Mutating a nanobody against translation initiation factor 2 subunit beta

The nanobody in this study covered a patch of two helices, a short stretch of strand and the neighbouring loops, a surface rich in arginine and lysine. The target was translation initiation factor 2 subunit beta, possibly a single domain of it, from an unclassified Candidatus Bathyarchaeota archaeon.

Target sequence: MLNLEDWAHLKELPYSLLDKVKYLLSPQYFPEEPMASSSYEEMLRRALTLLPKKPVKSERFMIPSADTVIVGNRTIIRNFKTIASTLNRKPEHLLRFLCKEAGSAGSLRDDMAEIHGKFSRSQVNRFIRRYVQSYVICPVCKRPDTHLEKHERILYIVCDACGARSPVITR

Starting nanobody: EVQLVESGGGLVQAGGSLRLSCVASGITVSSRNMAWYRQPPGNERDWVATIQRDGTNYADSVKGRFTVSRDNAKNTLYLQMNSLEPEDTATYYCWDSYNFIWGQGTLVTVSS

Numbering runs sequentially along each chain and follows no antibody scheme. All structures and outcomes here were computed, and no affinity was measured.

On the target, one helix ran through Arg96 to Ala102 and led into the Gly103–Ala105 loop. The strand supplied His116, followed by a loop carrying Lys118 and Phe119, and the other helix presented Gln123, Arg126 and Arg130. The binder met this surface with its three CDR loops and part of its framework. Each mutant was made from the best design so far, called the baseline, and compared with it. All mutations were in the binder.

1. Phe100Asp, in CDR3, raised predicted affinity. The phenylalanine had rested against the target's Arg96, Cys99 and Lys100, whereas the aspartate touched only Arg96. An acidic group may suit this basic patch better than an aromatic ring, although it formed no salt bridge itself. Elsewhere, binder Thr50 gained a hydrogen bond to the target's Gly103 backbone, and binder Arg53 a salt bridge to target Glu101. This mutant became the baseline.

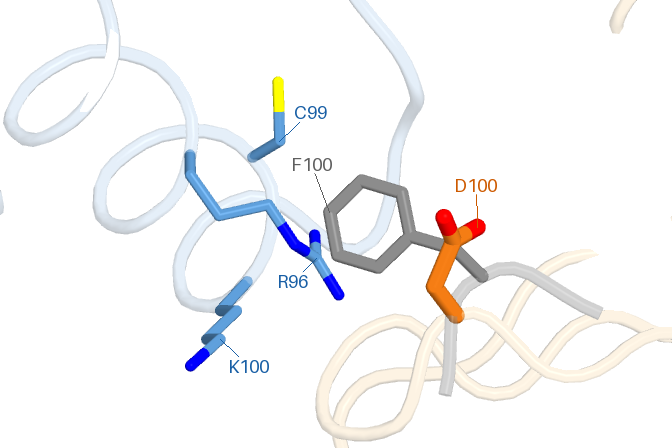
Phe100Asp beside target Arg96, Cys99 and Lys100, with the old side chain in gray, the new one in orange and target residues in blue. Only one of the repeated predictions is pictured each time, with dashes for its possible hydrogen bonds; the text follows the consensus of the predictions, so the two can differ.

2. With Asn33Arg, in CDR1, predicted affinity fell sharply. The asparagine had hydrogen-bonded to the backbone of target Lys100 and Glu101, and with arginine no reliable binding pose emerged. A long, positively charged side chain probably could not fit where a compact amide had met the end of the helix.

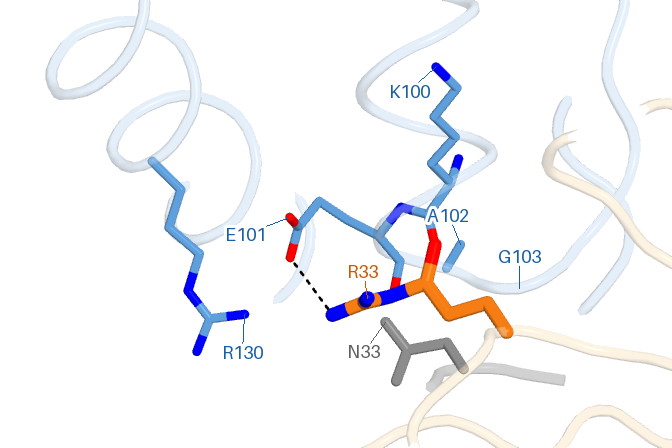
Asn33Arg near target Lys100, Glu101, Ala102, Gly103 and Arg130.

3. Thr50Gln + Ala59His, both in CDR2, lowered predicted affinity. Glutamine kept the hydrogen bond to target Ser104 and reached Phe119, but gave up threonine's packing and backbone hydrogen bond at Gly103. Histidine packed against and hydrogen-bonded to target Asn73, which alanine had only grazed, and binder Asp46 gained a salt bridge to target Arg74. Losing the close fit at Gly103 may have outweighed these additions, but neither mutation was tested alone.

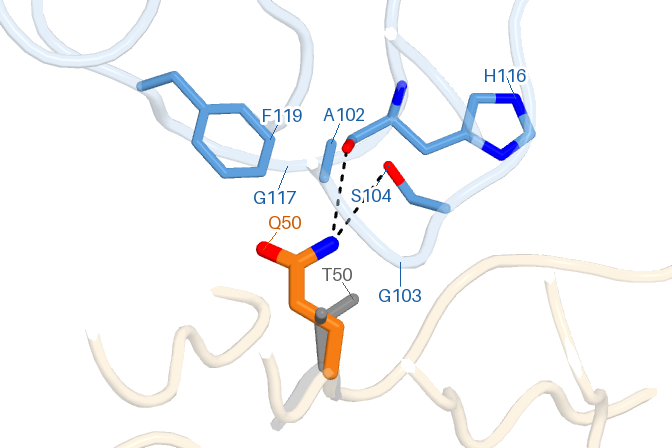
Thr50Gln among target Gly103, Ser104, His116 and Phe119.

4. Predicted affinity fell with Tyr98Val, in CDR3. The binder's backbone still hydrogen-bonded to target Arg96, but valine lacked the tyrosine's contact with target Lys100. The salt bridge from binder Arg53 to target Glu101 also disappeared, so the cost need not have been local.

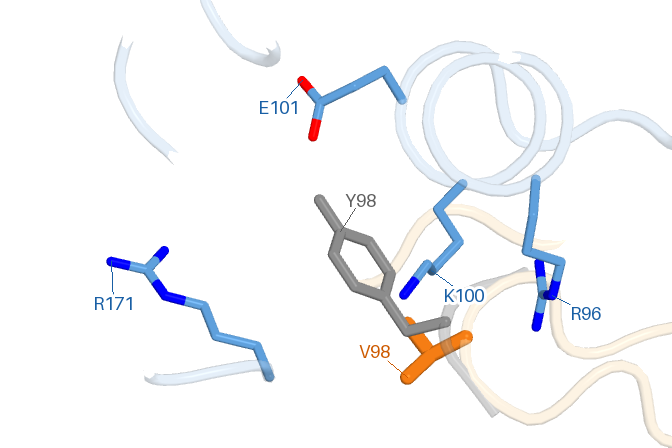
Tyr98Val near target Arg96, Lys100, Glu101 and Arg171.

5. Tyr98Trp also brought predicted affinity down. Tryptophan preserved both the backbone bond to target Arg96 and the packing against Lys100, so local contacts did not explain the drop. Farther away, binder Arg53 and Asp54 lost their salt bridges to target Glu101 and Arg126, perhaps reflecting a small shift in the pose.

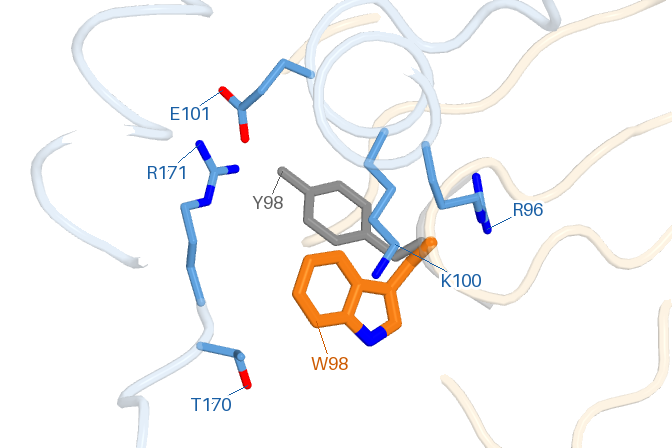
Tyr98Trp near target Arg96, Lys100, Glu101 and Arg171.

6. Ser97Arg, in CDR3, caused a steep fall in predicted affinity. Serine had nestled against target Lys100 and Gly103, hydrogen-bonding to the Lys100 backbone while its own backbone bonded to Arg96. The mutant could not be placed on the target with confidence, which suggested too little room for arginine.

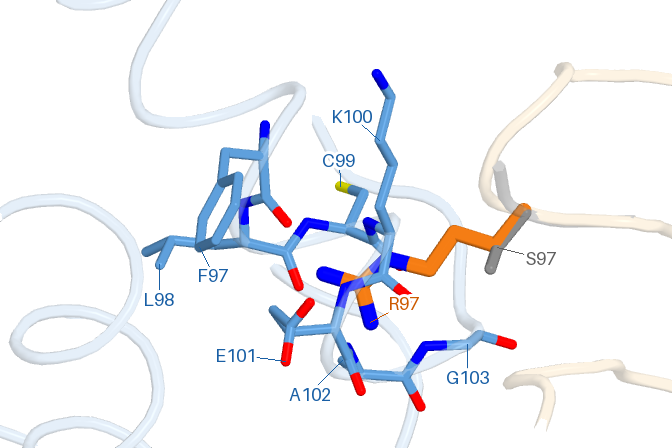
Ser97Arg, overlaid on the baseline pose, with target Cys99, Lys100 and Gly103.

7. Asn57Gly, in CDR2, sent predicted affinity far below the baseline. Asparagine had lain against target Lys118 and hydrogen-bonded to its backbone, and the glycine mutant had no dependable pose. Removing the side chain presumably took away support at this target loop, and glycine may also have loosened CDR2.

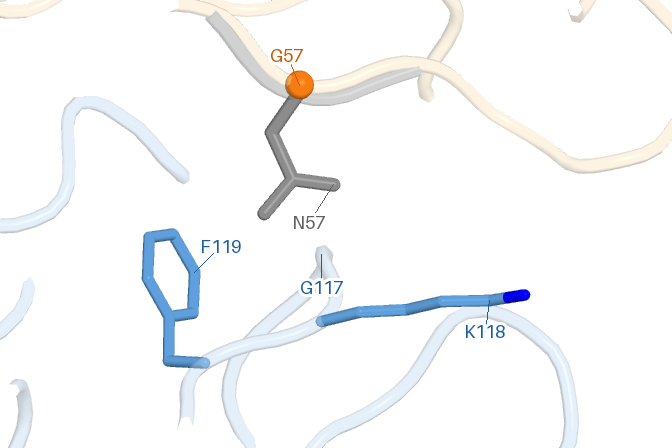
Asn57Gly, overlaid on the baseline pose, with target Gly117, Lys118 and Phe119.

8. For Asn33Lys, predicted affinity dropped heavily. As with arginine, no convincing complex was found, leaving nothing in place of the asparagine's bonds to the backbone of target Lys100 and Glu101. The two results together argued against long, basic side chains here.

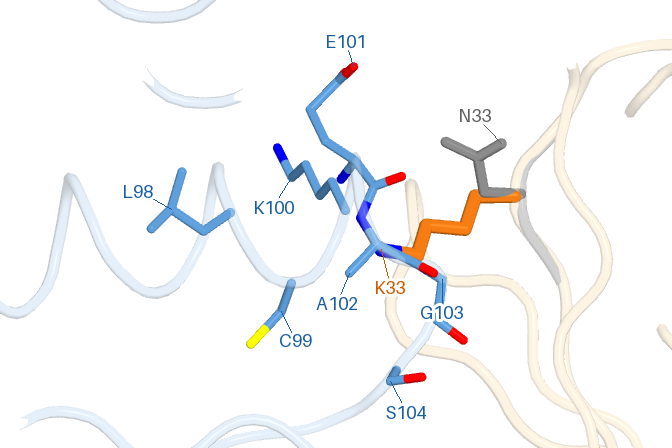
Asn33Lys, overlaid on the baseline pose, with target Lys100, Glu101 and Gly103.

9. Predicted affinity rose with Arg32His + Asn57Tyr. Position 32, in CDR1, had no consistent contact with the target before or after. At position 57, tyrosine traded the contacts with target Lys118 for packing against Phe119 and a hydrogen bond to Gln123, a pairing suited to an aromatic ring tipped with a hydroxyl. The gain came despite the loss of the salt bridges from binder Arg53 and Asp54. Tyrosine offered the more visible explanation, but its share was not isolated. Both mutations entered the baseline.

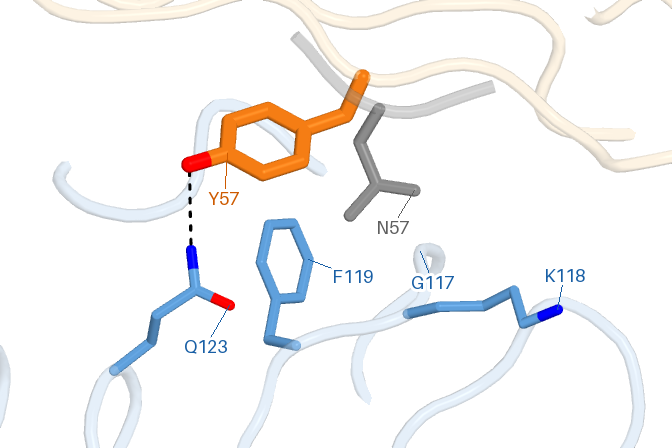
Asn57Tyr beside target Lys118, Phe119 and Gln123.

10. Gln52Asn, in CDR2, increased predicted affinity. In the baseline, glutamine had touched target Ala102 and hydrogen-bonded to its backbone, and asparagine did the same. Meanwhile, binder Arg53 and Asp54 recovered their salt bridges to target Glu101 and Arg126. The shorter amide may have let CDR2 settle into a better position. The mutation was carried forward.

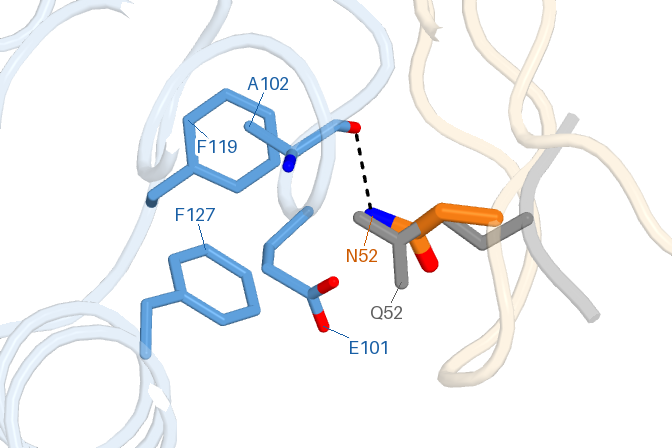
Gln52Asn near target Glu101, Ala102, Phe119 and Phe127.

11. Ser97Asn produced a large fall in predicted affinity. Asparagine hydrogen-bonded to the backbone of target Lys100 and Ser104, and binder Asp54 gained a salt bridge to target Arg130. However, binder residues 95 and 97 no longer packed against target Gly103, and residues 97 and 98 lost their backbone bonds to target Arg96. Even this modest enlargement seemed to push CDR3 out of place.

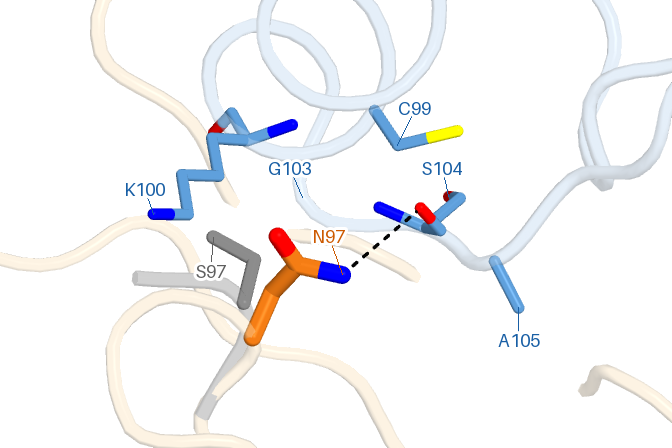
Ser97Asn among target Lys100, Gly103, Ser104 and Ala105.

12. Ser97Ala left predicted affinity essentially unchanged. Alanine lost the hydrogen bond to the target's Lys100 backbone but kept the backbone bond to Arg96 and the fit against Lys100 and Gly103. Small size therefore appeared to matter more than the hydroxyl. The baseline retained serine.

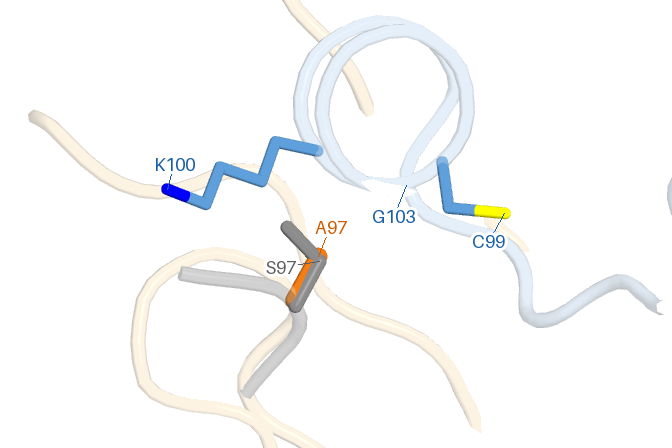
Ser97Ala beside target Cys99, Lys100 and Gly103.

13. With Tyr98Glu, predicted affinity held about level. In this baseline, the tyrosine's only steady contact was its backbone bond to target Arg96, which glutamate kept. The new charge found no salt bridge among the nearby basic residues, and the mutation was not adopted.

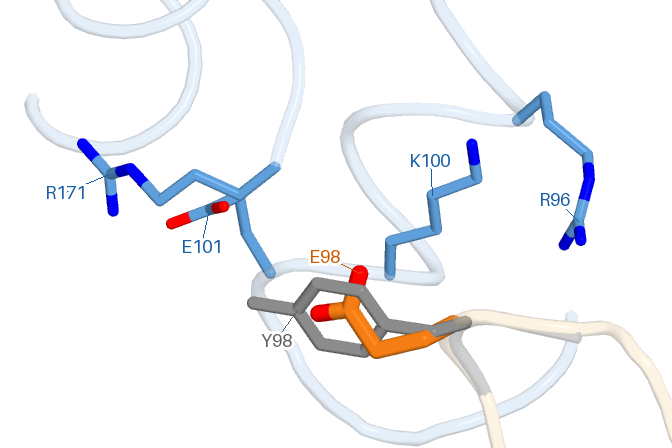
Tyr98Glu near target Arg96, Lys100, Glu101 and Arg171.

14. Predicted affinity plunged with Asn52His + Ser97Asp. The mutant had no trustworthy pose, so neither the contacts of position 52 with target Ala102 nor those of position 97 with Arg96, Lys100 and Gly103 could be traced. Aspartate is about as large as asparagine and may have crowded the same spot, but histidine could also have contributed.

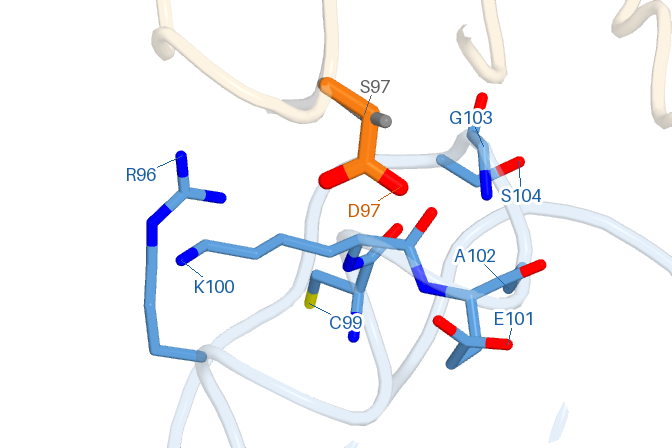
Ser97Asp, overlaid on the baseline pose, with target Arg96, Lys100, Gly103 and Ser104.

15. Tyr98Leu made little difference to predicted affinity. The backbone bond to target Arg96 was no longer seen, and leucine only brushed Lys100 and Arg171. Position 98 seemed to contribute little in this baseline, although valine and tryptophan had been costly in an earlier one. Tyrosine stayed.

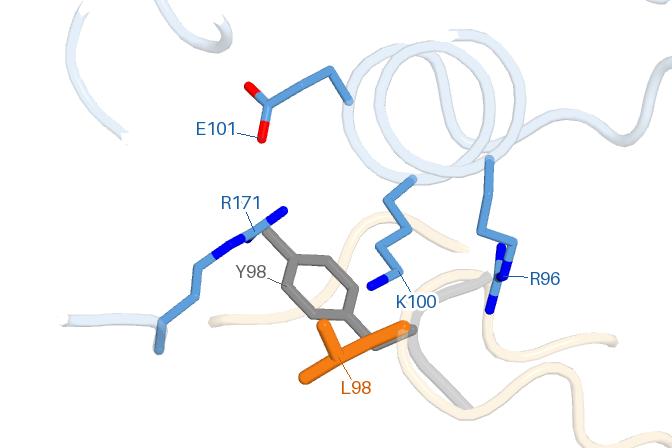
Tyr98Leu near target Arg96, Lys100, Glu101 and Arg171.

The best design overall was mutant 10, carrying Arg32His + Gln52Asn + Asn57Tyr + Phe100Asp. Its predicted affinity was far above that of the starting nanobody, and its interface was modelled with confidence.

Final nanobody: EVQLVESGGGLVQAGGSLRLSCVASGITVSSHNMAWYRQPPGNERDWVATINRDGTYYADSVKGRFTVSRDNAKNTLYLQMNSLEPEDTATYYCWDSYNDIWGQGTLVTVSS

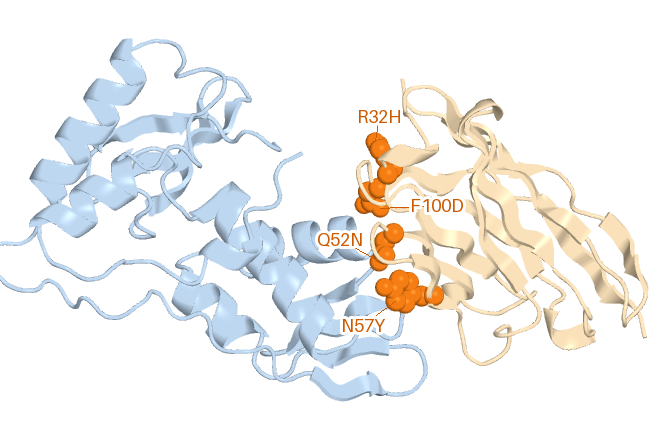
The final complex, with the target in pale blue, the binder in pale orange and the side chains that differ from the start as orange spheres.

The predictions favored a close fit to the target's exposed backbone from Lys100 to Ala105, using compact binder side chains: asparagine at 33 and 52, threonine at 50, and serine or alanine at 97. Around this centre, they favored aspartate at binder position 100 beside target Arg96, and tyrosine at 57, tested only together with His32, against target Phe119 and Gln123.

Several binder residues that were never mutated also carried the modelled interface. Trp95 covered the target's Gly103–Ala105 loop, Tyr37 and Trp47 lay against His116, and Arg53, Asp54 and Asp60 formed salt bridges with target Glu101, Arg126 and Lys118, respectively.

The predictions most strongly disfavored long, basic residues at binder position 33, side chains larger than serine at 97, and glycine at 57. No replacement improved on tyrosine at 98. Added hydrogen bonds and salt bridges did not pay off in mutants that lost their fit against target Gly103.